The starting design was a 63-residue minibinder that laid two helices against a gamma-glutamylcyclotransferase family protein from an unclassified Rhizorhapis. All structures and binding outcomes described here were computed, not measured.

Target sequence: MTDPDLLFVYGSLRRSSDHPMAATLASGADYVGTATTQGALYRIDWYPGLVRTDDPGSVVNGDLFHLHSPENLLPLLDDYEECTNRFPQPHEYRREVTMVRCNGMNLSAWAYYYNHPVTSDMTLIWHNV

Starting binder sequence: MTKEELTEEFKRQWDELIERHGEVKQEAQENGATSESREELREIKNEIAFLYVDYQEQLEELN

The two are predicted to dock like this:
Amino acid sequence: MTDPDLLFVYGSLRRSSDHPMAATLASGADYVGTATTQGALYRIDWYPGLVRTDDPGSVVNGDLFHLHSPENLLPLLDDYEECTNRFPQPHEYRREVTMVRCNGMNLSAWAYYYNHPVTSDMTLIWHNV
Amino acid sequence: MTKEELTEEFKRQWDELIERHGEVKQEAQENGATSESREELREIKNEIAFLYVDYQEQLEELN
Repeated sequence: MTDPDLLFVYGSLRRSSDHPMAATLASGADYVGTATTQGALYRIDWYPGLVRTDDPGSVVNGDLFHLHSPENLLPLLDDYEECTNRFPQPHEYRREVTMVRCNGMNLSAWAYYYNHPVTSDMTLIWHNV
Repeated sequence: MTKEELTEEFKRQWDELIERHGEVKQEAQENGATSESREELREIKNEIAFLYVDYQEQLEELN
């Protein structure tokens, strides 16, 4: 089994985002389509965080990208997501493989998961688009 | 400038911005985030994003 060359994004990297890093991703990847993954999405301050959950009906919407050169782009995205050794630990995000549903298929993709405990200050995002 | 030279300059600038970002982040974690530190972090992330876009455009121009 090899690491996936797909990336699932749900926040500032999404295609609809006006954040400049969405353009960064688009220049290094091909858009595959909208996708879902099993999990929960929380508002951490002003930005979202994906967490794993036991509820199989809990689903998060996002975009799926096929990375042209994952070995070149993922380290840069890891820096952007502050999960490299140049940032203090514990890191706020961690990159993990997850299963996504896209275009009627189940696919393996990278995703950035929130790496701290969810606290009462954080609110569940019910409908992300 | 060659593609190799352009890439090395990009990496140098990227590393400088990331180091600056990490320093601000560590200060905020040790001493508490402020409106000033939050704004600086946001500005640095924007600079990082624009640096990458500009780098990709320059690479394309060399082809």

On binder helix 1, F10 and W14 rested on target L76, W14 hydrogen-bonded to target D79, and D15 formed a salt bridge with target R86. Binder I18, H21, K25 and Q29 followed the target loop from E82 to P88. On helix 2, K45 engaged target Y80 and E82, while A49, F50, Y52 and V53 covered a helical patch formed by target P20, M21, A23, T24, L73 and L76.

## Candidate 1

The binder received Q29E, A49S and Y52Q, and the predicted outcome was a decline in binding. No reliable pose emerged, so the new contacts were unknown. Binder A49 had lain against target P20 and M21, and Y52 against L73 and L76, so more polar replacements may have suited this surface poorly. The starting design was retained.

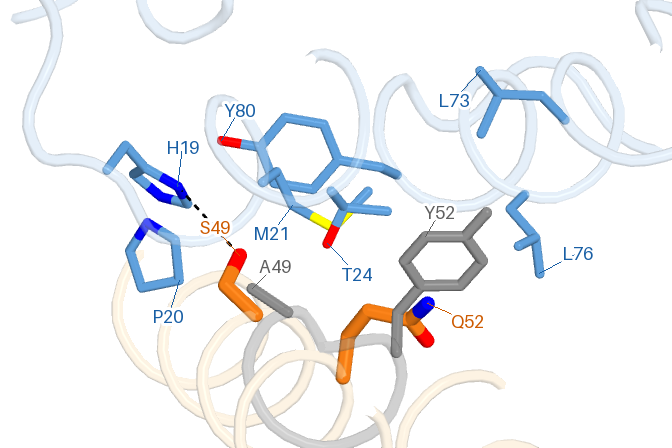
Binder Y52Q and A49S near target P20, M21, T24, L73 and L76, with old side chains in gray, new ones in orange and target residues in blue. Only one of the repeated predictions is pictured each time, with dashes for its possible hydrogen bonds; the text follows the consensus of the predictions, so the two can differ.

## Candidate 2

With R38K and Y52F, predicted affinity rose above that of the starting design. Binder F52 kept the tyrosine's contacts with target T24, L73 and L76 and added M21, suggesting that the hydroxyl was unnecessary in this largely nonpolar patch. Binder position 38 only grazed the target, first at W46 and then at D45, while binder R42 settled against W46. Both substitutions were carried forward.

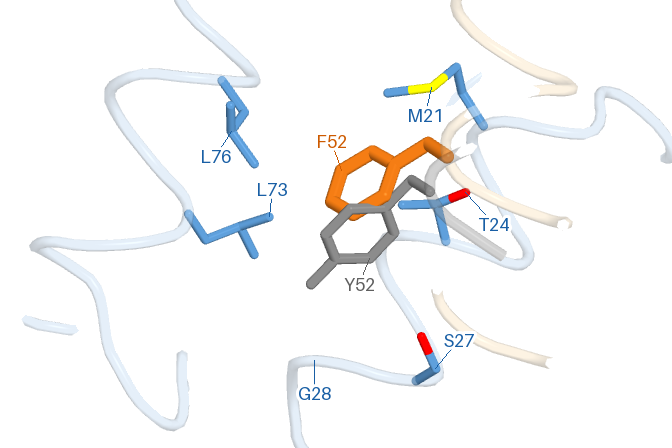
Binder Y52F beside target M21, T24, L73 and L76.

## Candidate 3

For Q29N with R42E, the computation gave weaker binding than for the best design so far, and the pair was dropped. The variant could not be placed with confidence. The shorter asparagine may have fallen short of target P88, and glutamate may have replaced arginine poorly against target W46, next to the acidic D45.

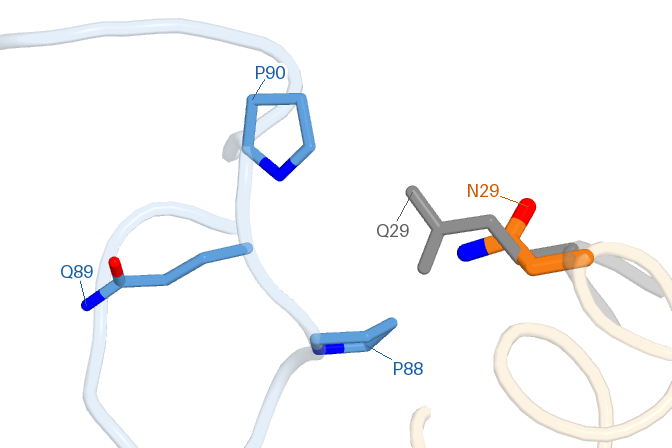
Binder Q29N near target P88, Q89 and P90, with the variant laid onto the earlier design's pose.

## Candidate 4

The R42A and E57R variant was a worse predicted binder than candidate 2 and was set aside. Its pose was uncertain. Binder E57 had made no steady contact, so removal of the arginine that lay on target W46 seemed the likelier cause.

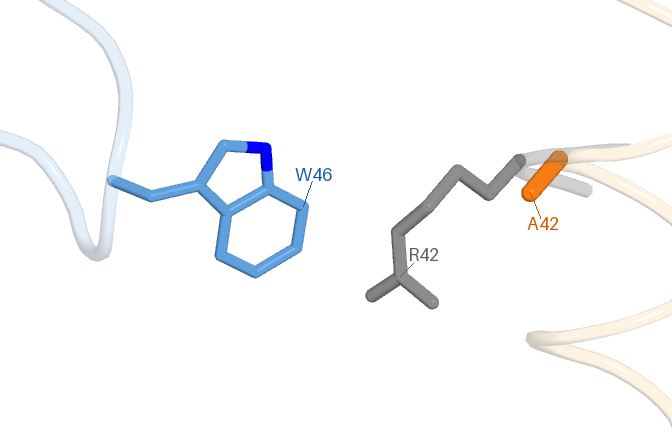
Binder R42A beside target W46.

## Candidate 5

The W14L and Q29Y variant was expected to bind far more weakly than candidate 2, which remained the best design so far. No dependable pose was found. Binder Q29 had touched target P88, while W14 had both covered target L76 and hydrogen-bonded to D79. Leucine offers less surface than tryptophan and has no side-chain donor for that bond.

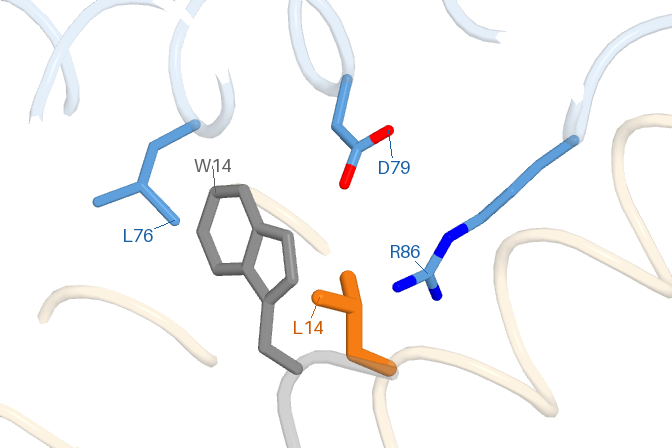
Binder W14L near target L76, D79 and R86.

## Candidate 6

Given H21L, Q29Y and N46L, the binder was predicted to bind far better. Binder L21 lost the histidine's hydrogen bond to target E82 but stayed against E82 and F87. Binder Y29 reached beyond target P88 to P90, hydrogen-bonding to its backbone and to H116. Binder L46 sat on target P20, whereas asparagine had only brushed H19.

Prolines make good partners for aromatic and aliphatic side chains, although no single substitution could be credited. The presence of Q29Y here also pointed to W14L as the likely liability in candidate 5. All three substitutions were carried forward.

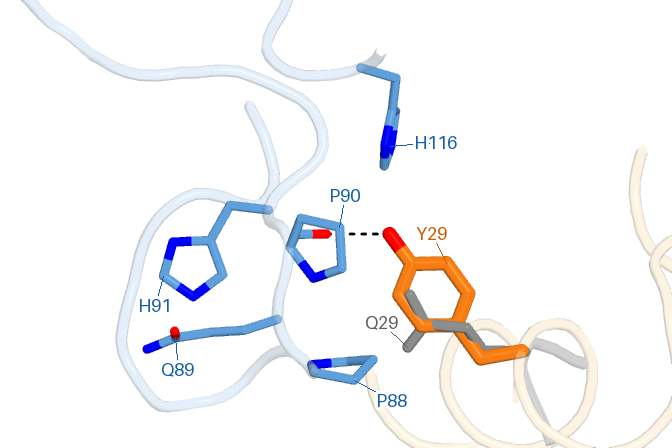
Binder Q29Y beside target P88, P90 and H116.

## Candidate 7

D15F and L21P were introduced, and the predicted outcome was a large decline from candidate 6. The binding mode was unresolved. Phenylalanine could not reproduce the aspartate's salt bridge to target R86, and proline may have distorted helix 1 where it met target E82 and F87. Neither was kept.

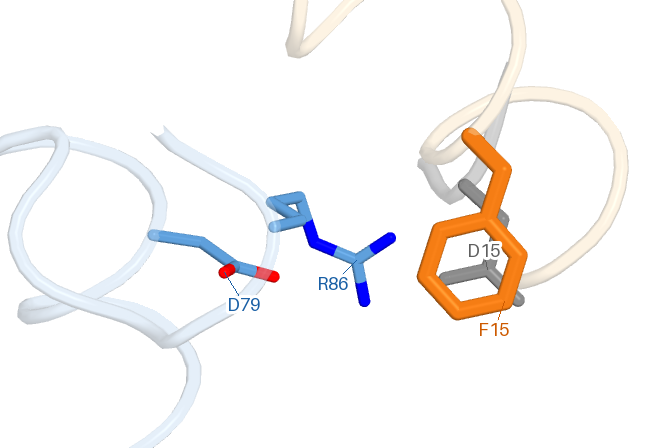
Binder D15F near target D79 and R86.

## Candidate 8

With K45R and Q56L, modelled affinity sank far below that of the best design so far. Binder R45 kept the salt bridge to target E82 but lost the lysine's packing and backbone hydrogen bond at Y80. Binder L56 touched target T24 and L73 but lacked the glutamine's bond to the T24 backbone. Salt bridges to target D45 and E92 also disappeared. New nonpolar contacts apparently did not offset these polar losses, and the pair was discarded.

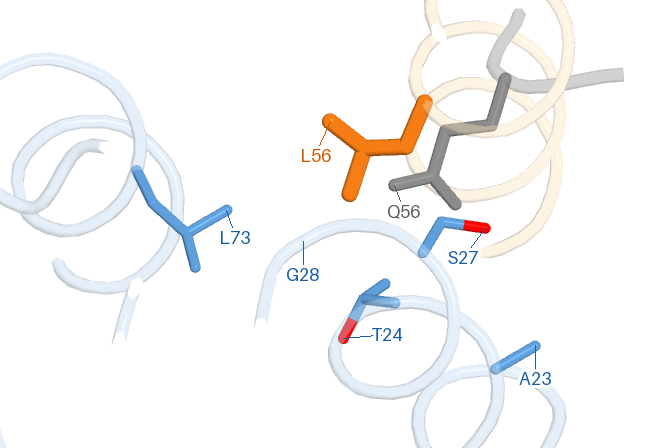
Binder Q56L near target T24, S27 and L73.

## Candidate 9

Much weaker binding was computed for D15A with R42W, leaving candidate 6 in place. Binder A15 gave up the salt bridge and backbone hydrogen bond with target R86. Despite its size, binder W42 only skimmed target H19 and W46, whereas arginine had rested on W46. Either loss could have contributed.

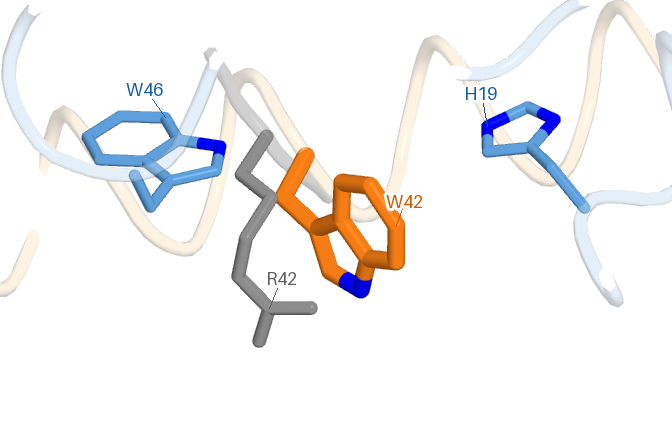
Binder R42W near target H19 and W46.

## Candidate 10

The K25R and E39Q variant was a better predicted binder than candidate 6. Binder R25 preserved the lysine's salt bridges to target E82 and E92 and also lay against E92, while binder Y29 gained a hydrogen bond to that glutamate. Arginine's broad, charged end plausibly suited this acidic pair. Binder position 39 had no steady contact before or after, though an indirect effect remained possible. Both substitutions were carried forward.

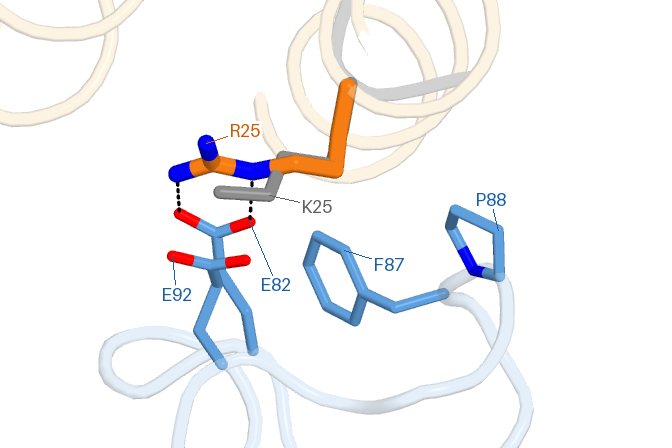
Binder K25R among target E82, F87, P88 and E92.

## Candidate 11

The L21V and R25W variant was expected to bind far more weakly than candidate 10 and was not retained. It yielded no trustworthy pose. Tryptophan removed the charge that had paired with target E82 and E92, and valine, shorter and less favorable in helices than leucine, may have covered target F87 less well.

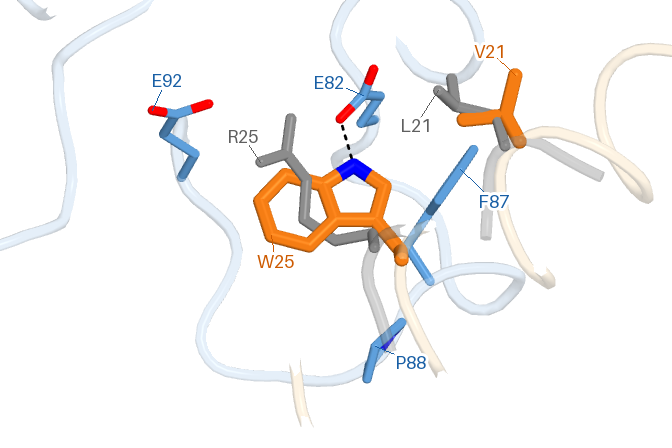
Binder R25W and L21V near target E82, F87, P88 and E92.

## Candidate 12

Given F10W and F52S, the binder was predicted to bind worse, and neither was kept. Binder W10 still met target L76, but S52 retained only T24, releasing M21, L73 and L76. Binder W14 also lost its hold on target D79, so the cost may have extended beyond the substituted positions.

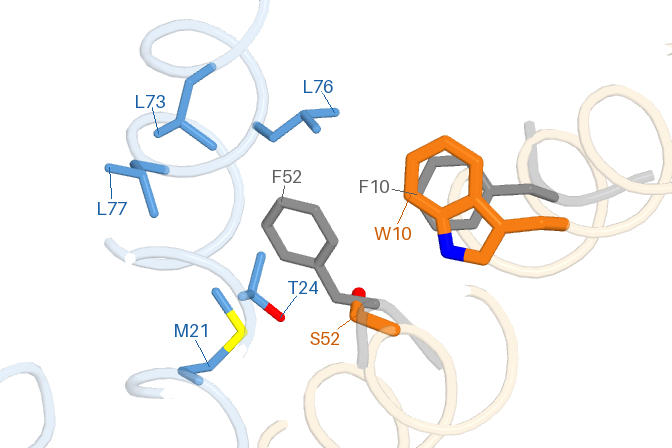
Binder F52S and F10W near target M21, T24, L73 and L76.

## Candidate 13

The substitutions F10I and R42F brought a large predicted decline from the best design so far and were dropped. Binder I10 no longer held target L76, and binder Q56 lost its bond to the target T24 backbone. Binder F42 still lay on target W46, so the loss at L76 or the missing arginine charge may have mattered more than packing there.

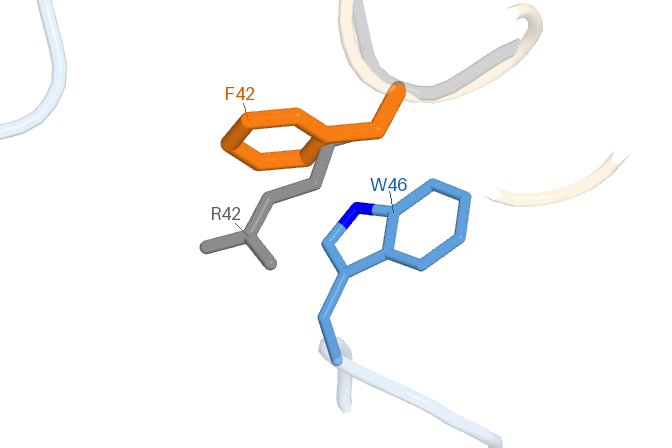
Binder R42F beside target W46.

## Candidate 14

With F10Q, L21N and Y29F, predicted affinity fell far below that of candidate 10. Binder Q10 left target L76, although N21 kept its neighbors and hydrogen-bonded to target E82. Binder F29 lost the tyrosine's hydrogen bonds and made only glancing contact with target P90, suggesting that the hydroxyl had helped seat the ring. None of these substitutions was kept.

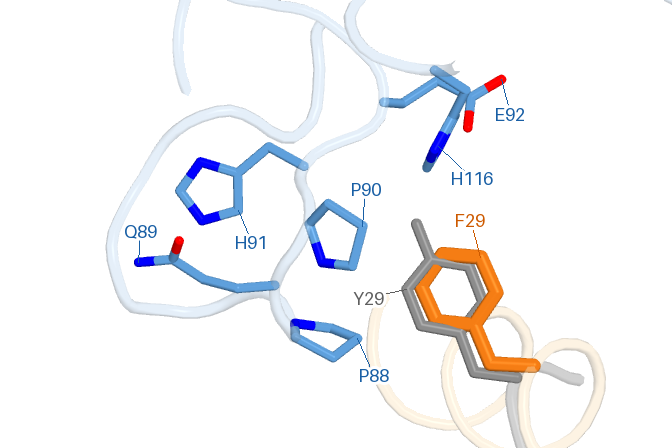
Binder Y29F near target P88, P90, E92 and H116.

## Candidate 15

For L41M, F50V and F52A, computed binding was about unaltered. Binder M41 lost a marginal contact with target W46, V50 drew back from target P20, and A52 kept only target T24. The contacts did not explain why these losses were tolerated, but a ring at binder position 52 was evidently dispensable in this combination. Candidate 10 was retained.

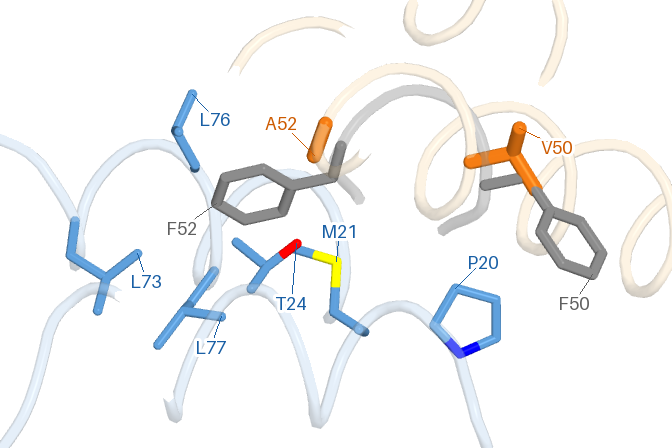
Binder F52A and F50V near target P20, M21, T24, L73 and L76.

## Candidate 16

The Y29I and R42W variant was a worse predicted binder than the best design so far and was set aside. Binder I29 touched only target P88, without the tyrosine's hydrogen bonds to the P90 backbone, E92 and H116. Binder W42 maintained contact with target W46, so the visible loss lay at position 29, although the two effects were not separated.

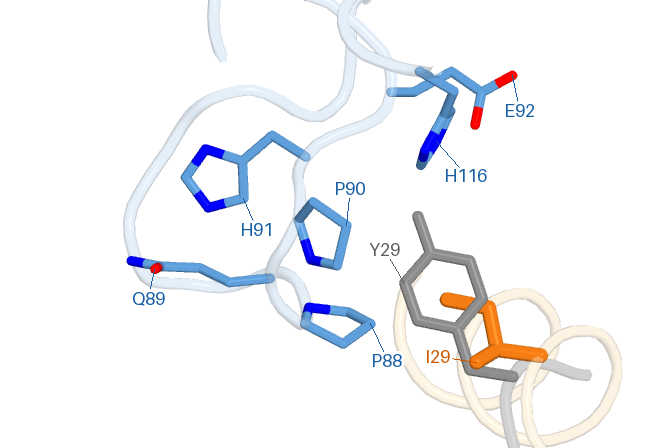
Binder Y29I near target P88, P90, E92 and H116.

## The final design

Candidate 10 was the best design overall. It carried H21L, K25R, Q29Y, R38K, E39Q, N46L and Y52F, had a confidently modelled interface, and was predicted to bind far better than the starting design.

Final binder sequence: MTKEELTEEFKRQWDELIERLGEVRQEAYENGATSESKQELREIKLEIAFLFVDYQEQLEELN

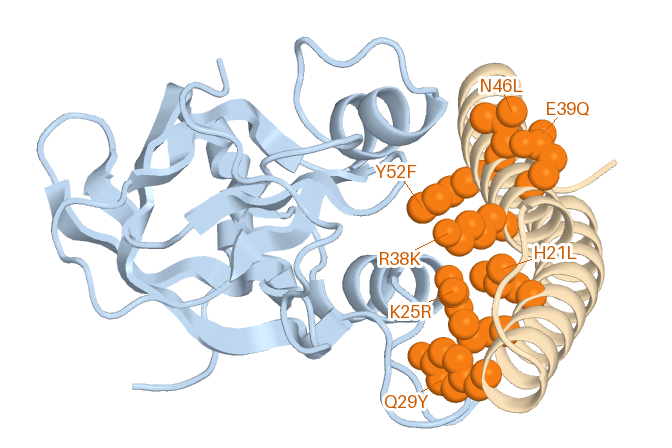
The whole final complex, with the target in pale blue, the binder in pale orange and side chains that differ from the start as orange spheres.

On binder helix 1, the predictions favored F10 and W14 over target L76, with W14 bonding to D79, and an acidic residue at position 15 facing target R86. They also favored aliphatic residues at 18 and 21 against target F87, arginine at 25 between target E82 and E92, and tyrosine at 29 for both proline packing and hydrogen bonding.

On helix 2, they favored K38 and R42 by target D45 and W46, K45 at target Y80 and E82, nonpolar residues such as L46 and A49 over target P20, and Q56 at the target T24 backbone. Binder positions 50 and 52 tolerated smaller nonpolar residues in one combination.

Because substitutions always came in groups, these preferences remained inferences. The predictions disfavored designs that placed proline in helix 1, put serine or glutamine at position 52, removed the charge at 15, 25 or 42, or replaced binder F10, W14, Y29 or the K45 and Q56 pair.